# Side-chain swaps in a nanobody against an Enterobacter photolyase-related protein

The starting design is a 115-residue nanobody modelled with its three binding loops against a patch of helix, strand and loop on a deoxyribodipyrimidine photo-lyase-related protein from Enterobacter.

Target sequence, possibly a single domain: MTELRLILGDQLNPHHSWFDACNPNVIYVMLELRAETAYVLHHAQKVIAIFAAMRAFASALKEKGHRVRYVRLSDGSNRGALEDNLNALVAHYGADRVIWQEPDEWRLDTQLQAWANAASVETACVSSEHFFTHP

Starting nanobody: QVQLQESGGGLVQAGGSLRLSCAASGSISGIYHATWYRQAPGKQREWVATMFRSGRISYASSVEGRFTLSRDNAKNTVYLQMNSLKPEDTAVYYCNLEDQWNEYWGQGTQVTVSS

Predicted complex (target, then binder):
């Protein structure tokens, strides 16, 4: 049973309950999307900073032993769009389930819900835990 | 592109030993974890053992005490020493390495343990 867990660029919380233990059946997915670069074109430094933070977070998760599939903007496998990348990854891993944390942005939430409605695999949305404090 | 080649499989009698090798075509110095999986015909893929970048090693309970995972960065190779082999260890063994951006899989090596 293979489960993909999507981590969005504003969800870089190492204290999220997802990361409490390593699970070899879970693959965390992080995507650098071309739509993000077009949306914030006049804020190139912000986009660079977000991708840098995502890359550092992925490395930290890997150092803890989590399985992480990171798709860089420059990777030939990057399909550009969120949905196309998710479909490709589901097929590649033979995933049974895709889970994401509740997005803060309505546009992205709508996009993921629409993808889920058409998906052939089980999907779920969980809390981002943004409001939890940590020591 | 890093390619992996497993070797060291074969036919062995129960109680015997084999050493599997997973040779990489490029540097493995950046590897975050090295994992062995196995798959018997008609069964789901089973996790066997993982070596983490920290040096910590975790084993499946079915192999703990019998199998030993190691690596040689100079030779770009990961090893699985399998002792006290049982017929239920019969499977195709797959090597999986993961670096900062990518994961790599070998094509597998057959291990057959006769009773």
């Amino acid at each position: 049973m293979t489960e993909l867990r999507l981590i969005l660029g504003d969800q870089l919380n190492p204290h999220h309950s997802w990361f409490d233990a390593c699970n070899p059946n879970v693959i965390y997915v992080m995507l650098e999307l071309r739509a993000e670069t077009a949306y914030v074109l006049h804020h190139a430094q912000k986009v660079i900073a977000i991708f840098a933070a995502m890359r550092a977070f992925a490395s930290a998760l890997k150092e803890k032993g989590h399985r992480v599939r990171y798709v860089r903007l420059s990777d030939g496998s990057n399909r550009g769009a969120l949905e196309d990348n998710l479909n490709a990854l589901v097929a590649h891993y033979g995933a049974d389930r895709v889970i994401w944390q509740e997005p803060d942005e309505w546009r992205l939430d709508t996009q993921l819900q629409a993808w889920a409605n058409a998906a052939s695999v089980e999907t779920a949305c969980v809390s981002s835990e943004h409001f939890f404090t940590h020591p | 592109q890093v390619q992996l080649q497993e070797s060291g499989g074969g036919l062995v009698q129960a109680g015997g030993s084999l050493r599997l090798s997973c040779a990489a075509s490029g540097s493995i110095s950046g590897i975050y974890h090295a994992t062995w999986y196995r798959q018997a015909p008609g069964k789901q893929r089973e996790w066997v053992a993982t070596m983490f970048r920290s040096g910590r090693i975790s084993y499946a309970s079915s192999v703990e005490g019998r199998f030993t995972l190691s690596r040689d960065n100079a030779k770009n190779t990961v090893y699985l020493q399998m002792n006290s082999l049982k017929p239920e260890d019969t499977a195709v063994y797959y090597c999986n390495l993961e670096d900062q951006w990518n994961e790599y899989w070998g094509q597998g090596t057959q291990v057959t343990v006769s009773s």

Numbering is sequential along each chain, and residues belong to the nanobody unless marked as the target's. In CDR1, Y32 lies against a target helix and H33 against the following loop. In CDR2, F52 rests on target G65 and R53 pairs with target E63. In CDR3, W101 sits against target R55, Y70 and R72, while E103 forms salt bridges with target R67 and R69.

All structures and outcomes here are computed predictions, and real binding may differ. Each step alters the parent sequence, meaning the best design so far.

1. What do F52N and E103I do together? Result: predicted binding is weaker. The variant has no reliable pose, so its contacts are unknown. Isoleucine cannot form glutamate's salt bridges with target R67 and R69, a plausible cost, but this step does not separate the swaps.

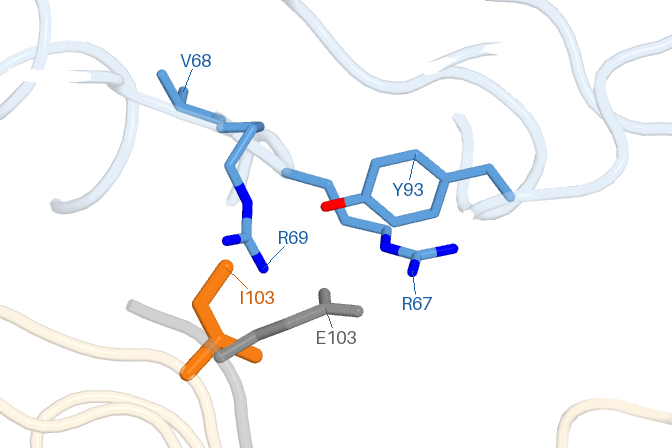
E103I laid onto the earlier pose, with the old side chain gray, the new one orange and target R67, V68, R69 and Y93 blue. These views use one predicted model apiece and draw its polar contacts as dashes; the discussion ignores those that don't recur across predictions.

2. How does E98Q fare in CDR3? Result: predicted affinity is about the same, and the parent sequence stays. Glutamine keeps the hydrogen bond to the backbone of target V68, which needs no charge, but stops resting on target K62. Elsewhere, H33 gains a bond to that lysine's backbone and F52 leaves target G65.

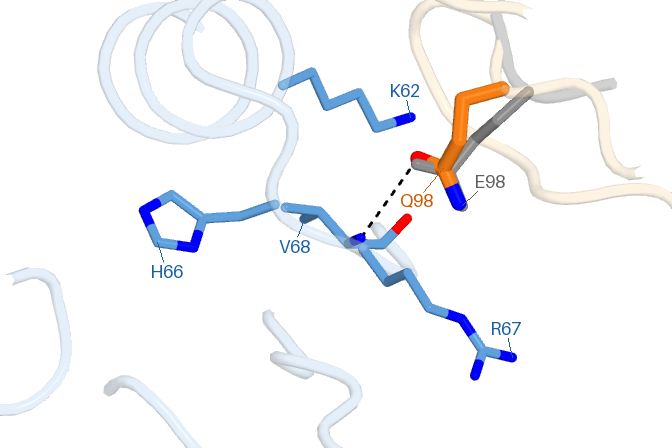
E98Q beside target K62, H66, R67 and V68.

3. What about H33S with N102A? Result: predicted affinity decreases. H33 lay against target G65 and R67 and bonded to the backbone of target H66, whereas N102 only grazed the surface. Losing the histidine ring is the likelier cause, though the variant cannot be placed with confidence.

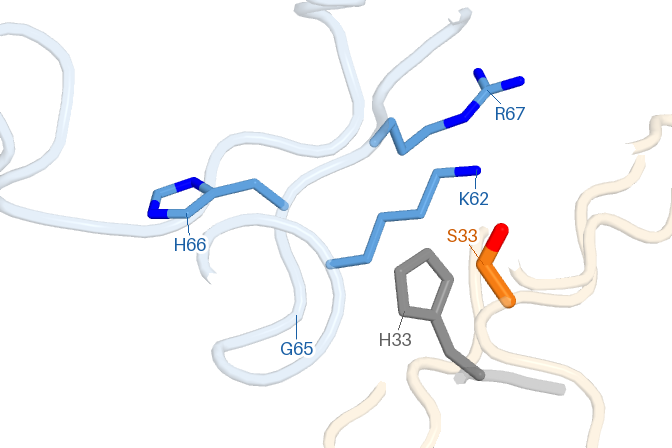
H33S with target K62, G65, H66 and R67.

4. What happens when E103D shortens a CDR3 acid? Result: predicted binding is stronger, and the swap enters the parent sequence. Aspartate keeps the salt bridge to target R69 and adds packing and hydrogen bonds with target H92 and Y93. E98 takes over the pairing with target R67, and W105 bonds to the backbone of target H92. The shorter side chain may let this edge settle closer.

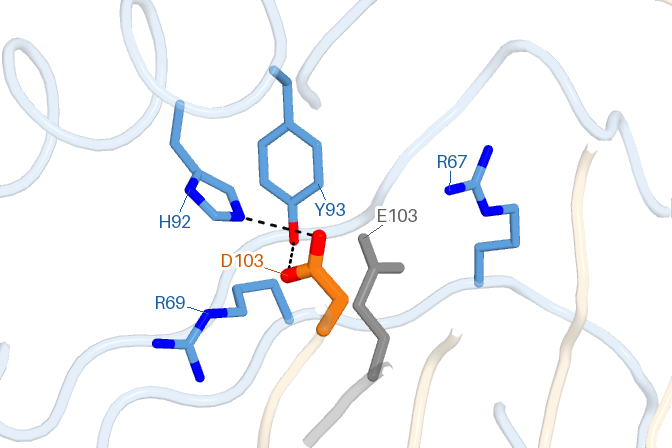
E103D among target R67, R69, H92 and Y93.

5. And when D99E lengthens another? Result: predicted binding is essentially unchanged, and the swap is not kept. Either residue bonds to target K62 through its own backbone, which may explain why side-chain length matters little.

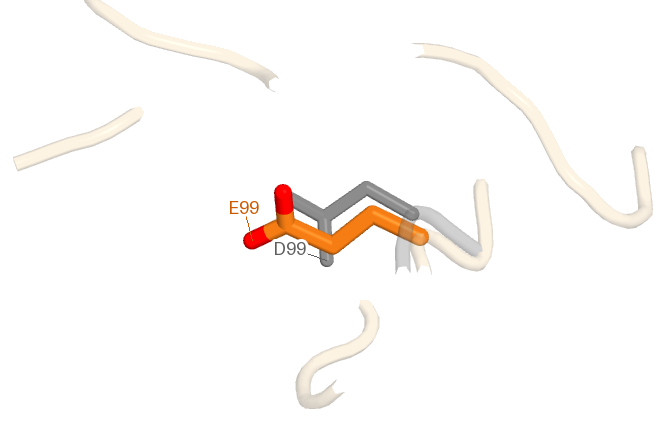
D99E, with no target residue close enough to draw.

6. What does D103H do? Result: predicted affinity decreases sharply, and no dependable pose emerges. Histidine is bulkier and mostly neutral, so it probably cannot replace aspartate's salt bridge to target R69 or its fit against target H92 and Y93.

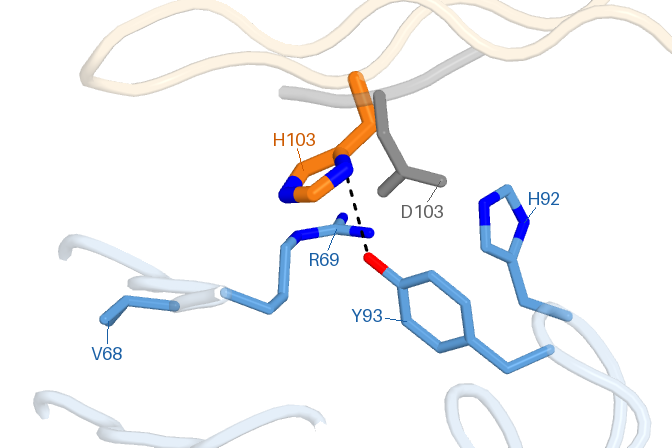
D103H with target V68, R69, H92 and Y93.

7. How does F52N behave alone? Result: it is predicted to boost binding greatly and is carried forward. Phenylalanine rested on target G65, while the smaller, polar asparagine hardly reaches it, so the contacts do not explain the gain. The outcome points to E103I as the liability in step 1, although the parent sequence has since changed.

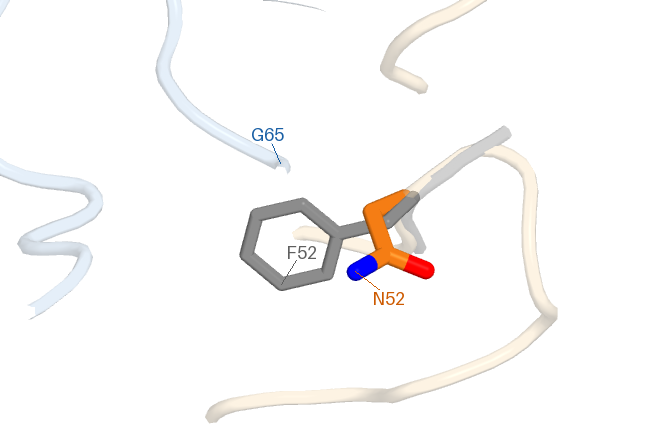
F52N next to target G65.

8. What comes of pairing N96D with D99G in CDR3? Result: predicted affinity increases, and both swaps are kept. N96 only brushed target R67, whereas D96 hydrogen-bonds to target H92, and glycine preserves the backbone bond to target K62. Framework Q44 gains contact with target G94, while E98 loses its salt bridge to target R67. Either swap could be responsible for the increase.

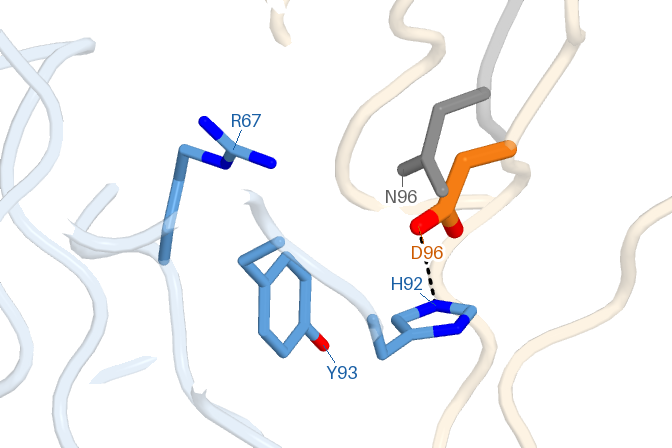
N96D near target R67, H92 and Y93.

9. How do T50S and S58R affect things from CDR2? Result: predicted binding is much weaker. Position 50 loses its light touch on target P24 and R67. R58 lies on target P24, as serine did, and adds a hydrogen bond to target N25, but H33 loses its hold on target G65 and H66. That disturbance may outweigh the new contacts.

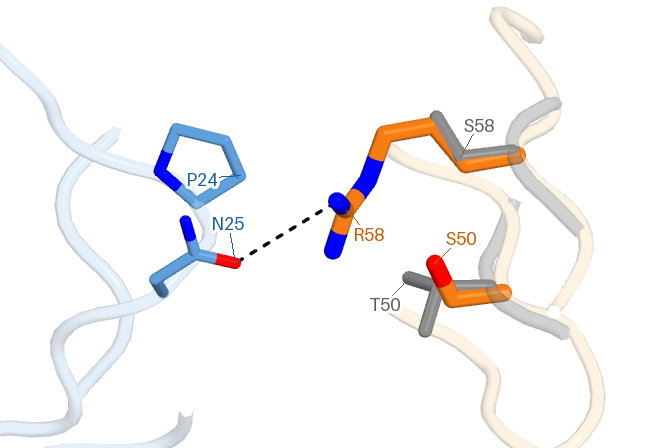
S58R and T50S near target P24 and N25, with the old binder laid onto the new pose.

10. What is the effect of R53T in the same loop? Result: the swap is predicted to diminish binding severely. Arginine formed a salt bridge with target E63, while threonine makes no lasting contact. It probably lacks both the reach and the charge for this helix acid.

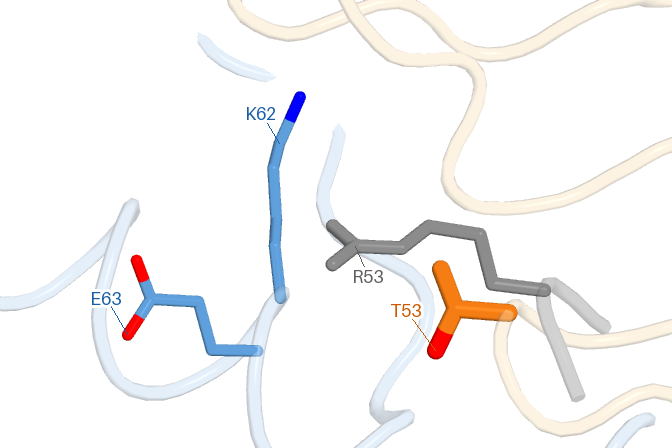
R53T with target K62 and E63.

11. What if Q100Y and N102W add aromatic rings to CDR3? Result: predicted affinity decreases steeply. Tyrosine trades glutamine's hydrogen bond to target S59 for packing, and tryptophan finds no stable partner where N102 skimmed target R72. E98 also loses a salt bridge it has by now formed with target K62. This polar stretch may accommodate extra bulk poorly.

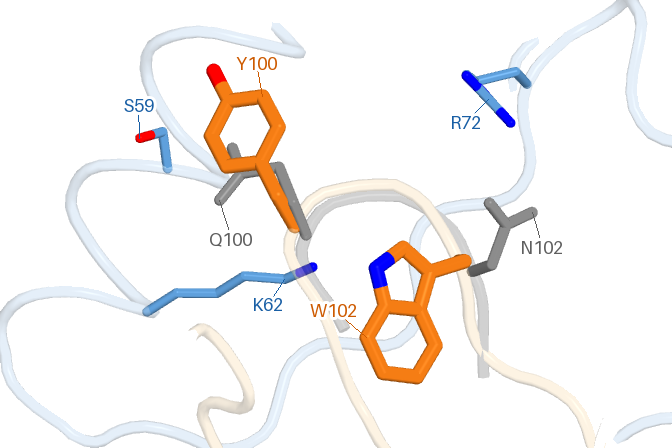
Q100Y and N102W with target S59, K62 and R72.

12. How does T35S fare alongside D103E? Result: predicted binding is stronger, and both join the parent sequence. In CDR1, serine hydrogen-bonds to target R67, which threonine scarcely touched. Glutamate still lies against target R69 and bonds to target Y93, though the salt bridge is lost. Since step 4 favored aspartate, S35 may supply the gain, but it is not tested alone.

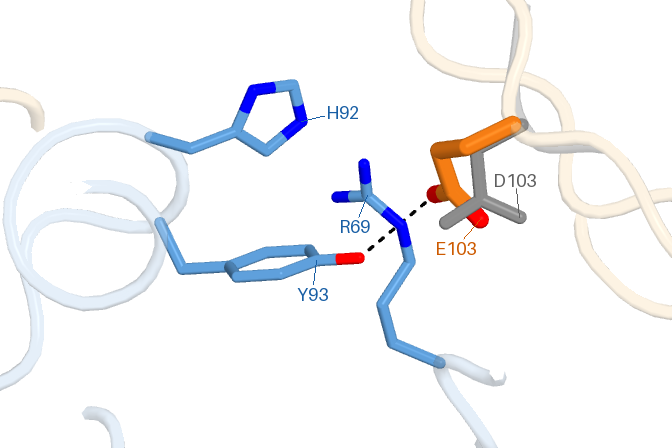
D103E beside target R69, H92 and Y93.

13. What happens when D96N restores the earlier amide? Result: predicted affinity decreases. The hydrogen bond to target H92 disappears, as does the bond from S35 to target R67, and asparagine only grazes that arginine. This single swap supports a contribution from D96 in step 8.

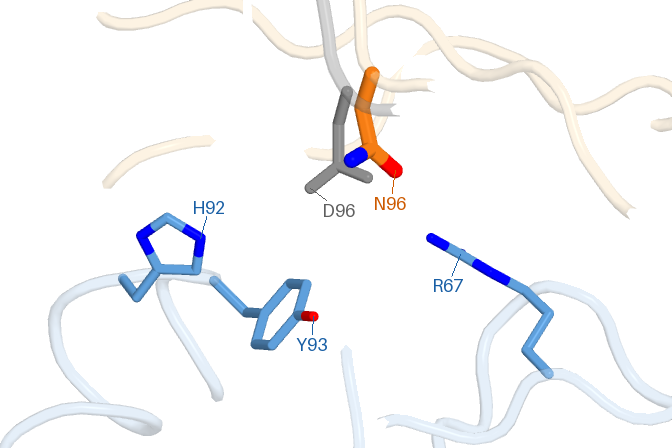
D96N with target R67, H92 and Y93.

14. What do W101D and N102D do? Result: the pair is predicted to diminish binding greatly. Tryptophan's packing against target R55, Y70 and R72 gives way to a backbone bond to target R72, and position 102 loses its own hydrogen bond to that residue. These arginines may be better served by a broad ring than by more negative charge.

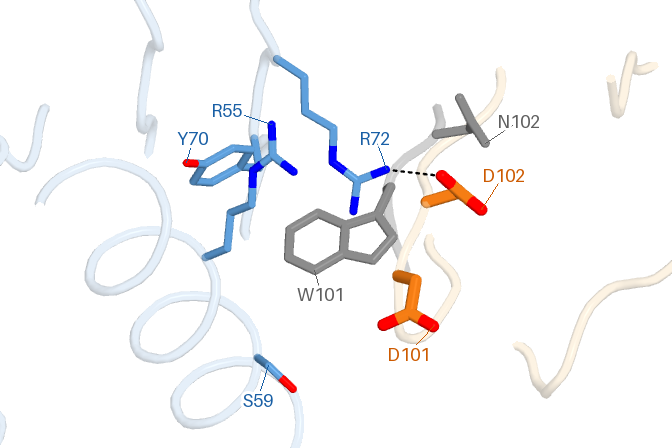
W101D and N102D with target R55, S59, Y70 and R72.

15. How about H33Y with E98T? Result: predicted binding is far weaker. Tyrosine spreads across target K62, H66 and R67, and its hydrogen bond goes to the backbone of target H66 instead of G65. Threonine loses glutamate's salt bridge to target K62 and bond to the backbone of target V68. Glutamine was tolerated in step 2, so lost reach at 98 may matter, as may bulk at 33.

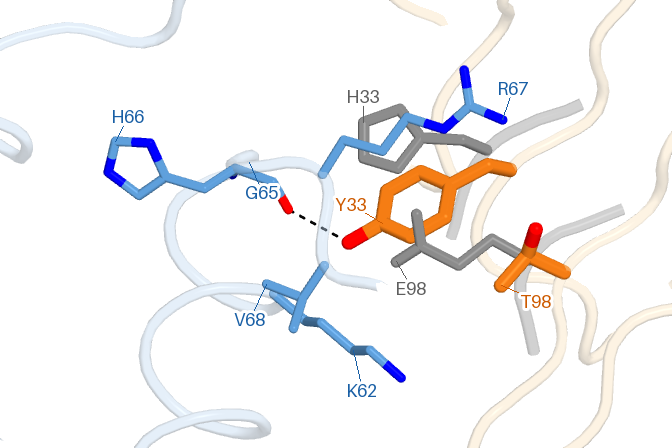
H33Y and E98T with target K62, G65, H66, R67 and V68.

16. What does T50H change? Result: there is a large decrease in predicted affinity. Histidine presses against target P24 and R67, where threonine made only glancing contact with the arginine. H33 shifts its hydrogen bond from target G65 to H66, suggesting that the added ring disturbs the neighboring fit.

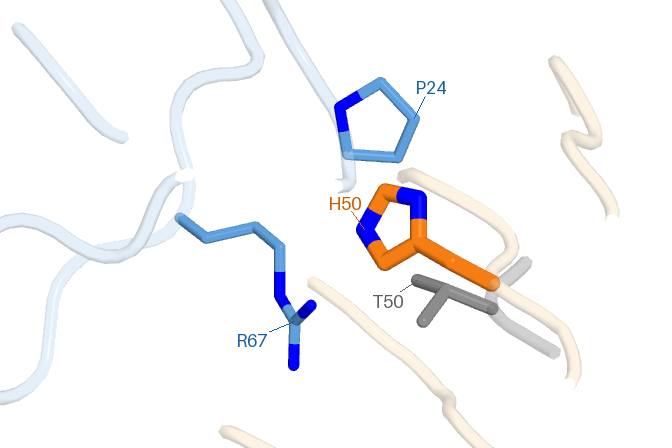
T50H beside target P24 and R67.

17. What follows when E103Q replaces an acid with its amide? Result: predicted binding is weaker. Glutamine keeps the packing against target R69 and the hydrogen bond to target Y93. The likely difference is lost attraction to the nearby target arginines, which can act even without a direct salt bridge.

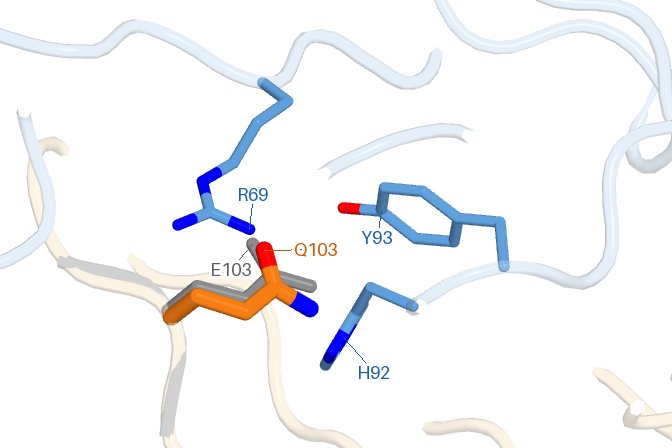
E103Q with target R69, H92 and Y93.

The best design of the series comes from step 12. It carries T35S, F52N, N96D and D99G, with position 103 back at glutamate. Its interface is confidently modelled, and its predicted binding is much stronger than the start's.

Final nanobody: QVQLQESGGGLVQAGGSLRLSCAASGSISGIYHASWYRQAPGKQREWVATMNRSGRISYASSVEGRFTLSRDNAKNTVYLQMNSLKPEDTAVYYCDLEGQWNEYWGQGTQVTVSS

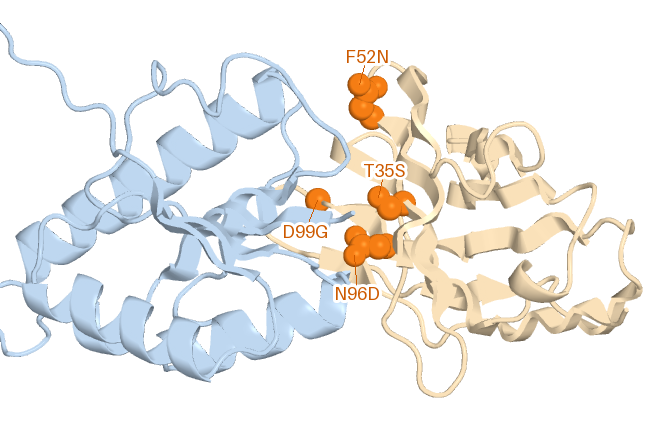
The final complex, with the target pale blue, the nanobody pale orange and side chains that differ from the start as orange spheres.

Against this target, the predictions favor acids at 96 and 103, facing target H92, Y93 and R69. They also favor arginine at 53 for target E63 and, judging from a paired swap, tryptophan at 101 across target R55, Y70 and R72. Position 98 accepts glutamate or glutamine, both able to reach the backbone of target V68, while 99 works through its own backbone.

Around target G65 and R67, the favored combination is histidine at 33, serine at 35, threonine at 50 and asparagine at 52. The predictions argue against removing the charge at 53, 96 or 103 and against a ring at 50 or 52. Less certainly, they discourage aromatics at 100 and 102, and extra contacts that come at the price of moving H33.